# Reading an antibody interface with hemerythrin, side chain by side chain

The target, hemerythrin: MTEGHTVGTMPESNDVVLLLRKQHGQIRDLLDQVADGPADRRRESFERLTHLLVVHETAEQEIDHTYLRRSGGDGERVAARRTAEEDDATRALDALVAMDPDDAGFAERFRALRRDLLDHAAAEEDEEFPLLHDMAGPAALQAMAKATRAAEMLAPTRPHPGLDSVPKKAAAGPLAGLADRTRDAVRAVREHLP

The starting antibody Fv: VH: EVQLVESGGGLVQPGGSLRLSCAASGFDIEDSQIHWVRQAPGKGLEWVGLILVEVGFTIYDPKFQDRATISADNSKNTAYLQMNSLRAEDTAVYYCARLDDDGEDYWGQGTLVTVSS VL: DIQMTQSPSSLSASVGDRVTITCRASRDLFYLLNWYQQKPGKAPKVLIYYADHLEEGVPSRFSGSGSGTDYTLTISSLQPEDFATYYCLQELKFPYTFGQGTKVEIK

In silico complex, binder last:
Amino acid sequence: MTEGHTVGTMPESNDVVLLLRKQHGQIRDLLDQVADGPADRRRESFERLTHLLVVHETAEQEIDHTYLRRSGGDGERVAARRTAEEDDATRALDALVAMDPDDAGFAERFRALRRDLLDHAAAEEDEEFPLLHDMAGPAALQAMAKATRAAEMLAPTRPHPGLDSVPKKAAAGPLAGLADRTRDAVRAVREHLP
Amino acid sequence: EVQLVESGGGLVQPGGSLRLSCAASGFDIEDSQIHWVRQAPGKGLEWVGLILVEVGFTIYDPKFQDRATISADNSKNTAYLQMNSLRAEDTAVYYCARLDDDGEDYWGQGTLVTVSS
Amino acid sequence: DIQMTQSPSSLSASVGDRVTITCRASRDLFYLLNWYQQKPGKAPKVLIYYADHLEEGVPSRFSGSGSGTDYTLTISSLQPEDFATYYCLQELKFPYTFGQGTKVEIK
Repeated sequence: MTEGHTVGTMPESNDVVLLLRKQHGQIRDLLDQVADGPADRRRESFERLTHLLVVHETAEQEIDHTYLRRSGGDGERVAARRTAEEDDATRALDALVAMDPDDAGFAERFRALRRDLLDHAAAEEDEEFPLLHDMAGPAALQAMAKATRAAEMLAPTRPHPGLDSVPKKAAAGPLAGLADRTRDAVRAVREHLP
Repeated sequence: EVQLVESGGGLVQPGGSLRLSCAASGFDIEDSQIHWVRQAPGKGLEWVGLILVEVGFTIYDPKFQDRATISADNSKNTAYLQMNSLRAEDTAVYYCARLDDDGEDYWGQGTLVTVSS
Repeated sequence: DIQMTQSPSSLSASVGDRVTITCRASRDLFYLLNWYQQKPGKAPKVLIYYADHLEEGVPSRFSGSGSGTDYTLTISSLQPEDFATYYCLQELKFPYTFGQGTKVEIK
């Protein structure tokens, strides 16, 4: 009747913190695949990471950080710091996107980005997410989860792995487009939130 | 096999209303973006809007927002487009499509709506 | 709204010809542009996504190129089954907008 391996996990649609923690897990896995995975898969893993990271951070800035800033006090301070970290990560990511993943300089710069992203995710989990739960009621958390999920669903997918003919073009040009598209999607969905 | 089938088109008077159906098979619409696109006879394609069935959100071209409602019924694996206050310029073939970008596009065959007095 | 302008609006060509269709957007699309083929009485069919990625099952004579505001669909050697109307679509911002179409006819 039921599948025996299903754990009683809350749906991400009910709690934005659960959804963001899931995305953090996916980001951590991709960071490890780029850093430690097979060299012949590194470009693919980096492109997947770049896509997920841009969508994740753009949605957070438009939804979670906006909510926290509206709340003032600790919320405003935490949101400002997290946004600054995300802006720094985006600049580092832009530099890496312009490089060949097999370049020796890539590995060194990626290692630095990976450390910064892991620290950022930990700071969100340790400070931001509890603050969201303290400040937001269940209805607000659910609305934010739906908006974040909608942004994820509406984001343009990256090119399929078997079409590697434009990896530098996809890496160098599409970050602004992906961010713009994600932002537009979130804002469109936000118009329908209570 | 993935398939989308539109129905519910036909002749309607100006000012009238119509509900189009988009029956899906071979996939769950709950996991999909379902788009509506129309084409007036001899004219180009025009995007009407979409629904994200999982989360129940819709996005419309502003030209239709006050007259169109996109909805879905998961138990029937079917999406709907309700059009109200129809005008002659709404005469078109209406397509539903799954445009998720993860894989192949899937389009229905279209259903013709004719608005004529 | 992002304005999408295709040229030419129609063209006549012979089997075997190289055909080029262009699409110009009112702003940078960052490669978020698809190409569709539509035959009379049929639904559109995607040929190209992300400006230059060939959809599975589409013949390799079709290719896409371009960046910024200017994008191109090329058919390297026109075949009898390629006589159709072609549309570009931008997916950067809502509402999604199509070009007005390019009808390719046999000489």

Antibody residues are labelled VH or VL and numbered sequentially along each chain; unlabelled residues belong to the target. Every structure and binding effect here comes from computation rather than experiment.

The site combines helices with a loop around Pro156. Initially, VH CDR-H2 covers the helical stretch from Lys146 to Leu154 and reaches Ala188, Val189 and His192. CDR-H3 and CDR-L2 meet the loop, while CDR-L1 and CDR-L3 lie along the helix bearing Gly177, Asp180, Arg181 and Asp184. The starting design is our first lead.

## Trial 1: VH Q33F

The VH Q33F variant is predicted to lose much of its affinity for the target. VH Gln33, in CDR-H1, hydrogen-bonds to the Met153 backbone. With phenylalanine there, no reliable pose emerges, so we can only suspect that the rigid ring is too bulky. The lead stands.

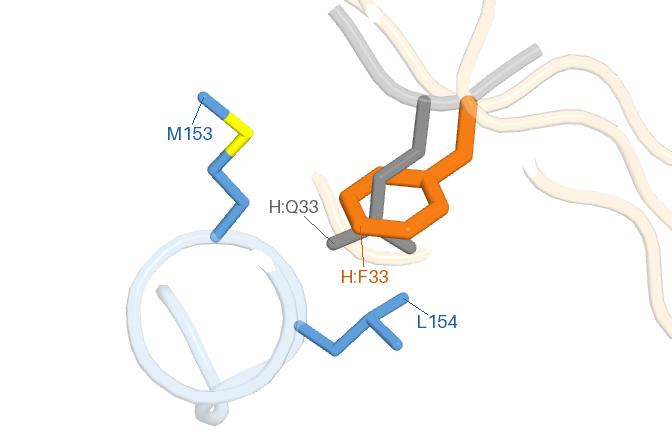
VH Q33F near Met153 and Leu154, with the old side chain gray, the new one orange and target residues blue. The close-ups each come from a single predicted structure, whose polar contacts are dashed; only those that persist from model to model count as bonds in the text.

## Trial 2: VL Y96F

Our calculations indicate that VL Y96F is roughly neutral toward complex formation. VL Tyr96, in CDR-L3, both hydrogen-bonds to Arg181 and rests against it. Phenylalanine keeps only the packing, suggesting that the hydroxyl adds little. Tyrosine stays.

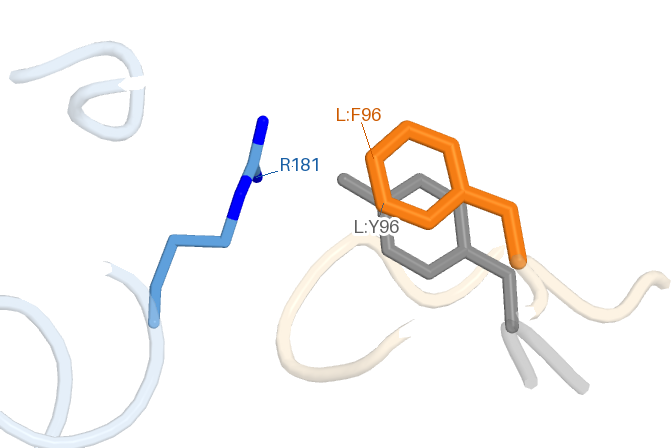
VL Y96F beside Arg181.

## Trial 3: VH F57V

What VH F57V produces is tighter predicted binding. VH Phe57, in CDR-H2, touches Lys146, Val189 and His192, whereas valine keeps just Val189. Elsewhere, VH Gln65 gains a hydrogen bond to His192 and VL Tyr50 lets go of Arg158. A smaller hydrophobic side chain may let the antibody settle more comfortably against the helices. This becomes the current lead.

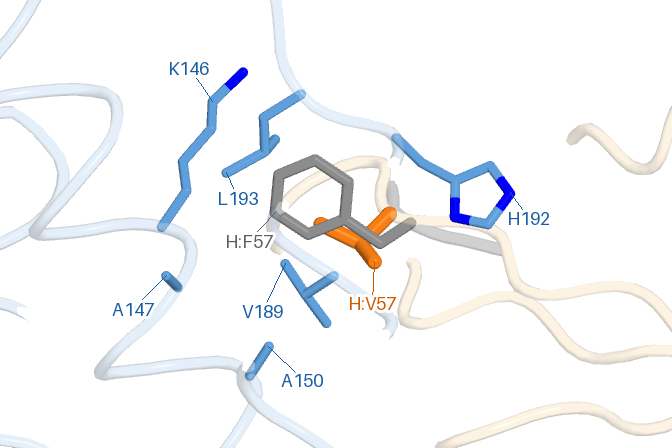
VH F57V among Lys146, Val189 and His192.

## Trial 4: VL L92N

Here's the deal with VL L92N: it is expected to bind about the same. In the current lead, VL Leu92 of CDR-L3 leans on Arg181. Asparagine only grazes the surrounding helix, and the salt bridge from VL Arg27 to Asp180 disappears. Neither contact seems essential, but the substitution is not kept.

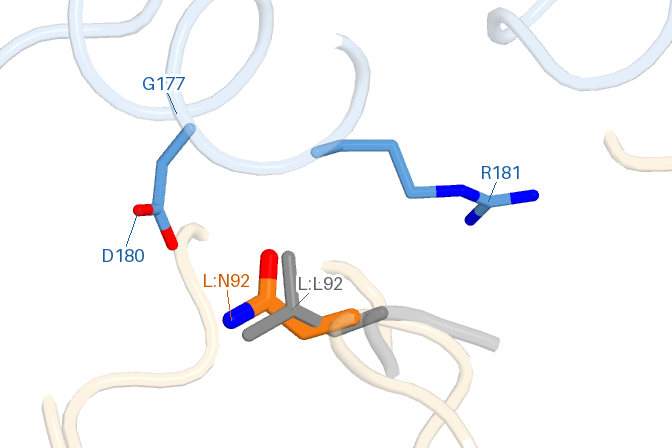
VL L92N near Gly177, Asp180 and Arg181.

## Trial 5: VL F30Y/L92R

When it comes to VL F30Y/L92R, modelled binding stays about where it was. In CDR-L1, VL Tyr30 keeps phenylalanine's contacts with Ala176 and Gly177 but loses Ala172. VL Arg92 trades packing on Arg181 for a salt bridge to Asp180, which VL Arg27 gives up, so one charge pair may simply replace another. Contacts from VH Leu50 to Leu154 and from the VL Phe94 backbone to Asp184 also go. Neither substitution advances.

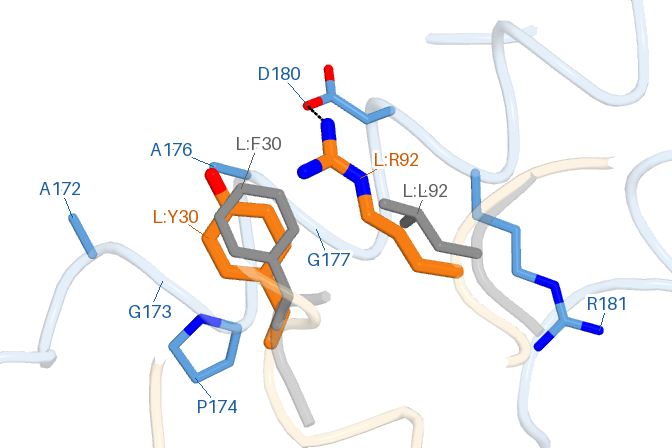
VL F30Y/L92R along Ala172, Ala176, Gly177, Asp180 and Arg181.

## Trial 6: VH E54D/VL D52S

The VH E54D/VL D52S variant is expected to lose affinity. VH Glu54, in CDR-H2, forms a salt bridge with Arg149 and packs against Met153. The shorter aspartate keeps the bridge but loses Met153. VL position 52, in CDR-L2, makes no persistent contact either way. Lost reach is a plausible cause, though the pair cannot be separated. Both are dropped.

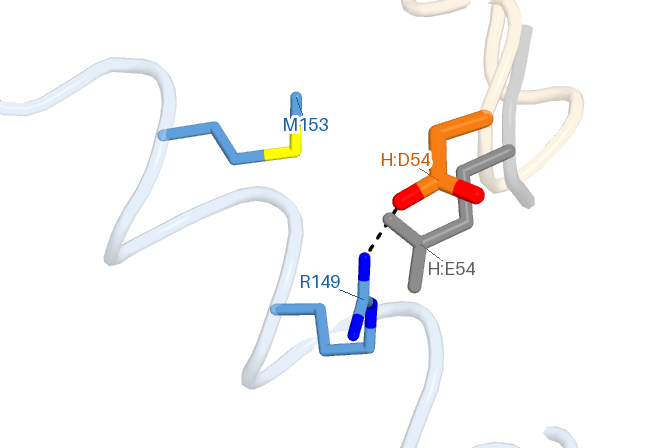
VH E54D beside Arg149 and Met153.

## Trial 7: VH E54Y

The calculations indicate that VH E54Y disfavors complex formation. Tyrosine lies against Arg149 but gives up both the salt bridge and the Met153 contact. Glutamate, which stays, probably suits this spot by combining negative charge with enough length to touch the methionine.

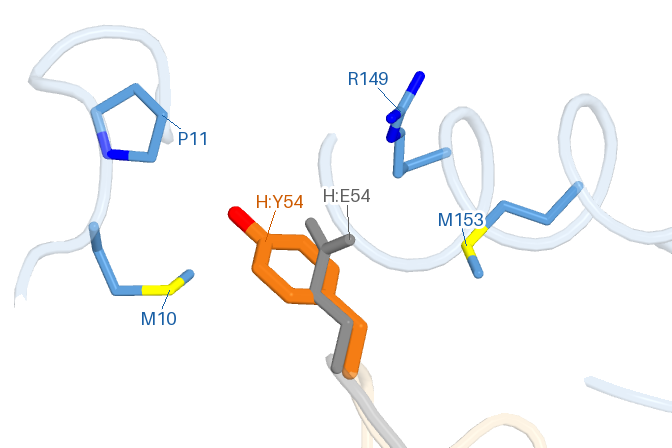
VH E54Y beside Arg149 and Met153.

## Trial 8: VH Q33M/VL F94E

VH Q33M/VL F94E produces much weaker predicted binding. VH Met33 exchanges the hydrogen bond to Met153 for packing on Leu154. In CDR-L3, VL Phe94 covers Leu154 and Ala185 and bonds to Asp184 through its backbone; glutamate loses all this for a salt bridge to Arg181. Other contacts with Met153, Arg181 and Ala188 also vanish. Putting a charge on a hydrophobic patch is likely costly, but either substitution could contribute. Both are discarded.

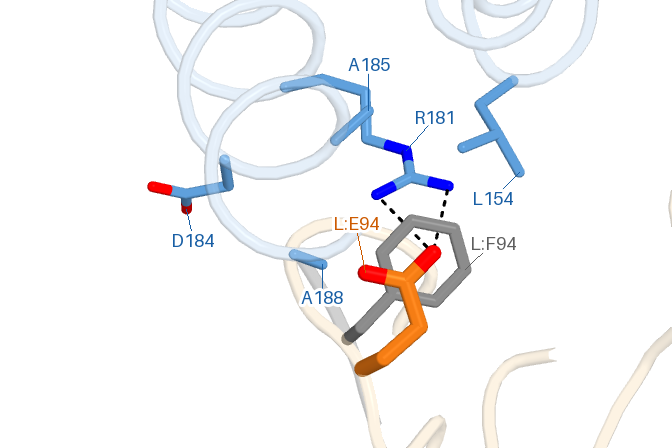
VL F94E among Leu154, Arg181, Asp184 and Ala185.

## Trial 9: VL F30Y

Here's how VL F30Y fares alone: it is predicted to bind about as well as the current lead. The ring still covers Ala176 and Gly177, and touches Gly173 instead of Ala172. Either aromatic seems able to lie over these small residues. Phenylalanine remains.

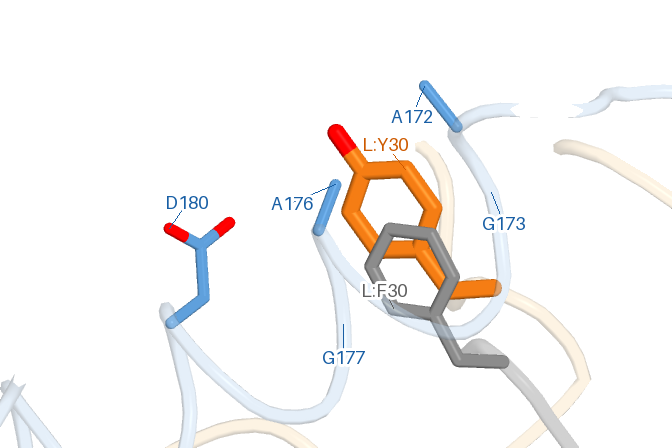
VL F30Y over Ala172, Gly173, Ala176 and Gly177.

## Trial 10: VL H53S

As for VL H53S, computed binding hardly moves. VL His53, in CDR-L2, rests on Pro161, while serine finds no lasting partner. This loop contact apparently contributes little, and the lead is unchanged.

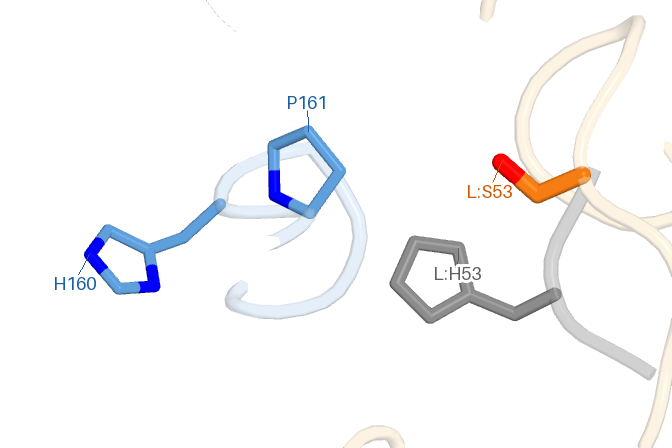
VL H53S near His160 and Pro161.

## Trial 11: VH L52I/V57S

The VH L52I/V57S variant is predicted to lose a great deal of affinity. Like leucine, VH Ile52 in CDR-H2 contacts Ala150, Met153 and Leu154. VH Ser57 still touches Val189, and VH Gln33 adds Leu154, so the contacts don't explain the drop. Isoleucine's branching or serine's polarity might fit this hydrophobic surface poorly. Neither is kept.

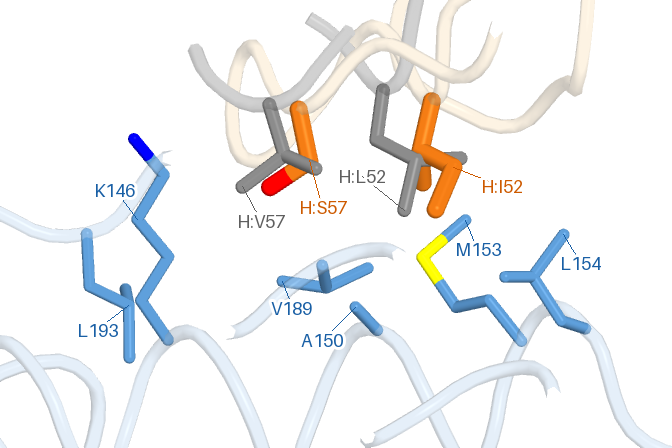
VH L52I/V57S facing Ala150, Met153, Leu154 and Val189.

## Trial 12: VH V55I/VL E91F

Our calculations indicate that VH V55I/VL E91F favors complex formation. VH Val55, in CDR-H2, touches only Arg149; isoleucine extends to Ala150 and Met153 and adds a backbone hydrogen bond to Lys146. VL position 91, in CDR-L3, keeps its backbone bond to Arg181. Fuller coverage of the helix could explain the gain, but so could replacing the glutamate. Both enter the current lead.

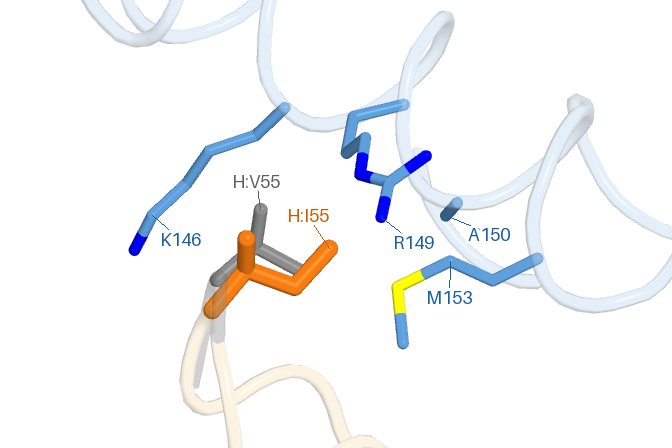
VH V55I against Lys146, Arg149, Ala150 and Met153.

## Trial 13: VH Q33S

What VH Q33S produces is essentially unaltered predicted binding. Serine loses the hydrogen bond to Met153, and VH Asp101 slips off Pro156. The bond therefore looks dispensable, and the earlier losses involving phenylalanine and methionine may owe more to shape or hydrophobicity, or in methionine's case to VL F94E. Glutamine stays.

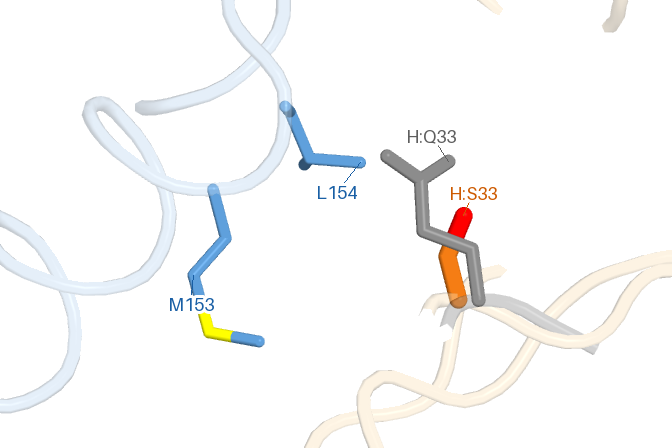
VH Q33S near Met153 and Leu154.

## Trial 14: VH L50E/D101I

The deal with VH L50E/D101I is that it is expected to bind about the same. VH position 50, in CDR-H2, only brushes Leu154 either way. In CDR-H3, VH Ile101 keeps Pro156 but loses aspartate's packing and hydrogen bonds with Thr157.

The pose shifts: VH Asp102 bonds to the Thr157 backbone and VL Phe94 reaches Ala188, while VL Tyr50 leaves Pro159 and Pro161 and VL Leu92 leaves Arg181. These exchanges may cancel out. The pair is set aside.

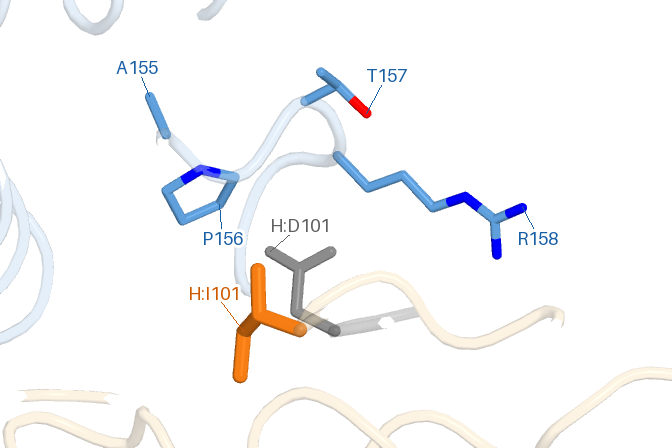
VH D101I beside Pro156 and Thr157.

## Trial 15: VL L32M

Now, when it comes to VL L32M, predicted binding gets better. In the current lead, VL Leu32 of CDR-L1 contacts Pro156. Methionine instead meets Gly177 and Arg181, while VL Tyr50 loses Pro159. The flexible, unbranched side chain probably fits well between the bare glycine and the arginine's hydrocarbon stem. It joins the lead.

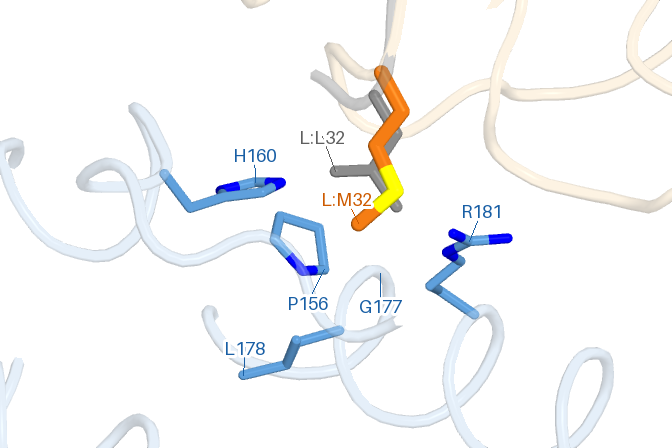
VL L32M among Pro156, Gly177 and Arg181.

## Trial 16: VL Y50F

The VL Y50F variant is predicted to keep roughly the current lead's affinity. In CDR-L2, VL Tyr50 lies against Pro156, His160 and Pro161. Phenylalanine moves to Arg158, while VL Met32 and VL Phe91 pick up Pro156, perhaps compensating. Tyrosine is retained.

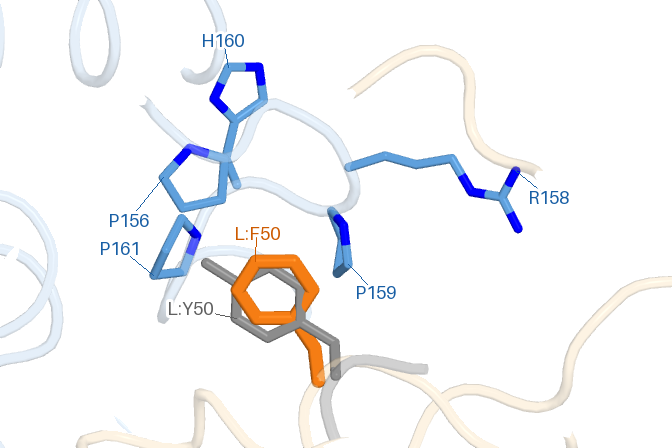
VL Y50F by Pro156, Arg158, His160 and Pro161.

## The resulting design

The best design carries VH V55I/F57V and VL L32M/E91F. It is predicted to bind far better than the start, with a confidently modelled interface.

Its sequence: VH: EVQLVESGGGLVQPGGSLRLSCAASGFDIEDSQIHWVRQAPGKGLEWVGLILVEIGVTIYDPKFQDRATISADNSKNTAYLQMNSLRAEDTAVYYCARLDDDGEDYWGQGTLVTVSS VL: DIQMTQSPSSLSASVGDRVTITCRASRDLFYMLNWYQQKPGKAPKVLIYYADHLEEGVPSRFSGSGSGTDYTLTISSLQPEDFATYYCLQFLKFPYTFGQGTKVEIK

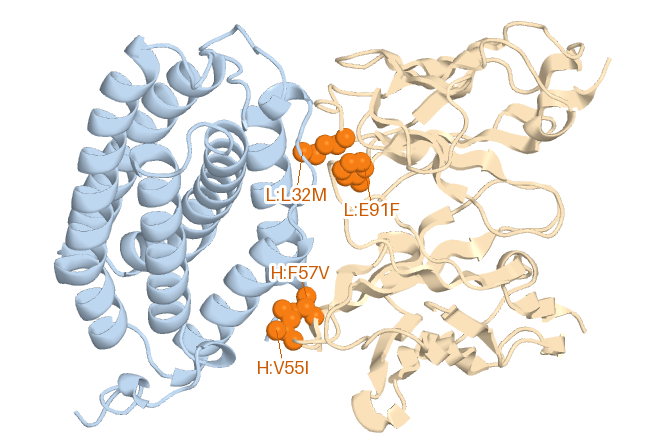
The whole final complex, with the target pale blue, the binder pale orange and side chains that differ from the start as orange spheres.

## What this target wants

The predictions favor snug hydrophobic packing on the helices. That means VH Leu52 and VH Ile55 over Ala150 and Met153, and VL Phe94 over Leu154 and Ala185, although these positions were only tested in pairs, as was VL Phe91. Single substitutions support a compact valine at VH 57 against Val189, a flexible methionine at VL 32 by Gly177 and Arg181, and glutamate at VH 54, reaching both Arg149 and Met153.

VH 33 accepts polar glutamine or serine. The models are also forgiving of the changes tried at VL 30, 50, 53, 92 and 96.

They argue against phenylalanine at VH 33 or 57 and tyrosine at VH 54. On paired evidence, they also discourage shortening VH Glu54, combining VH L52I with VH V57S, and putting glutamate at VL 94. Here, a new salt bridge is no guarantee of better predicted binding.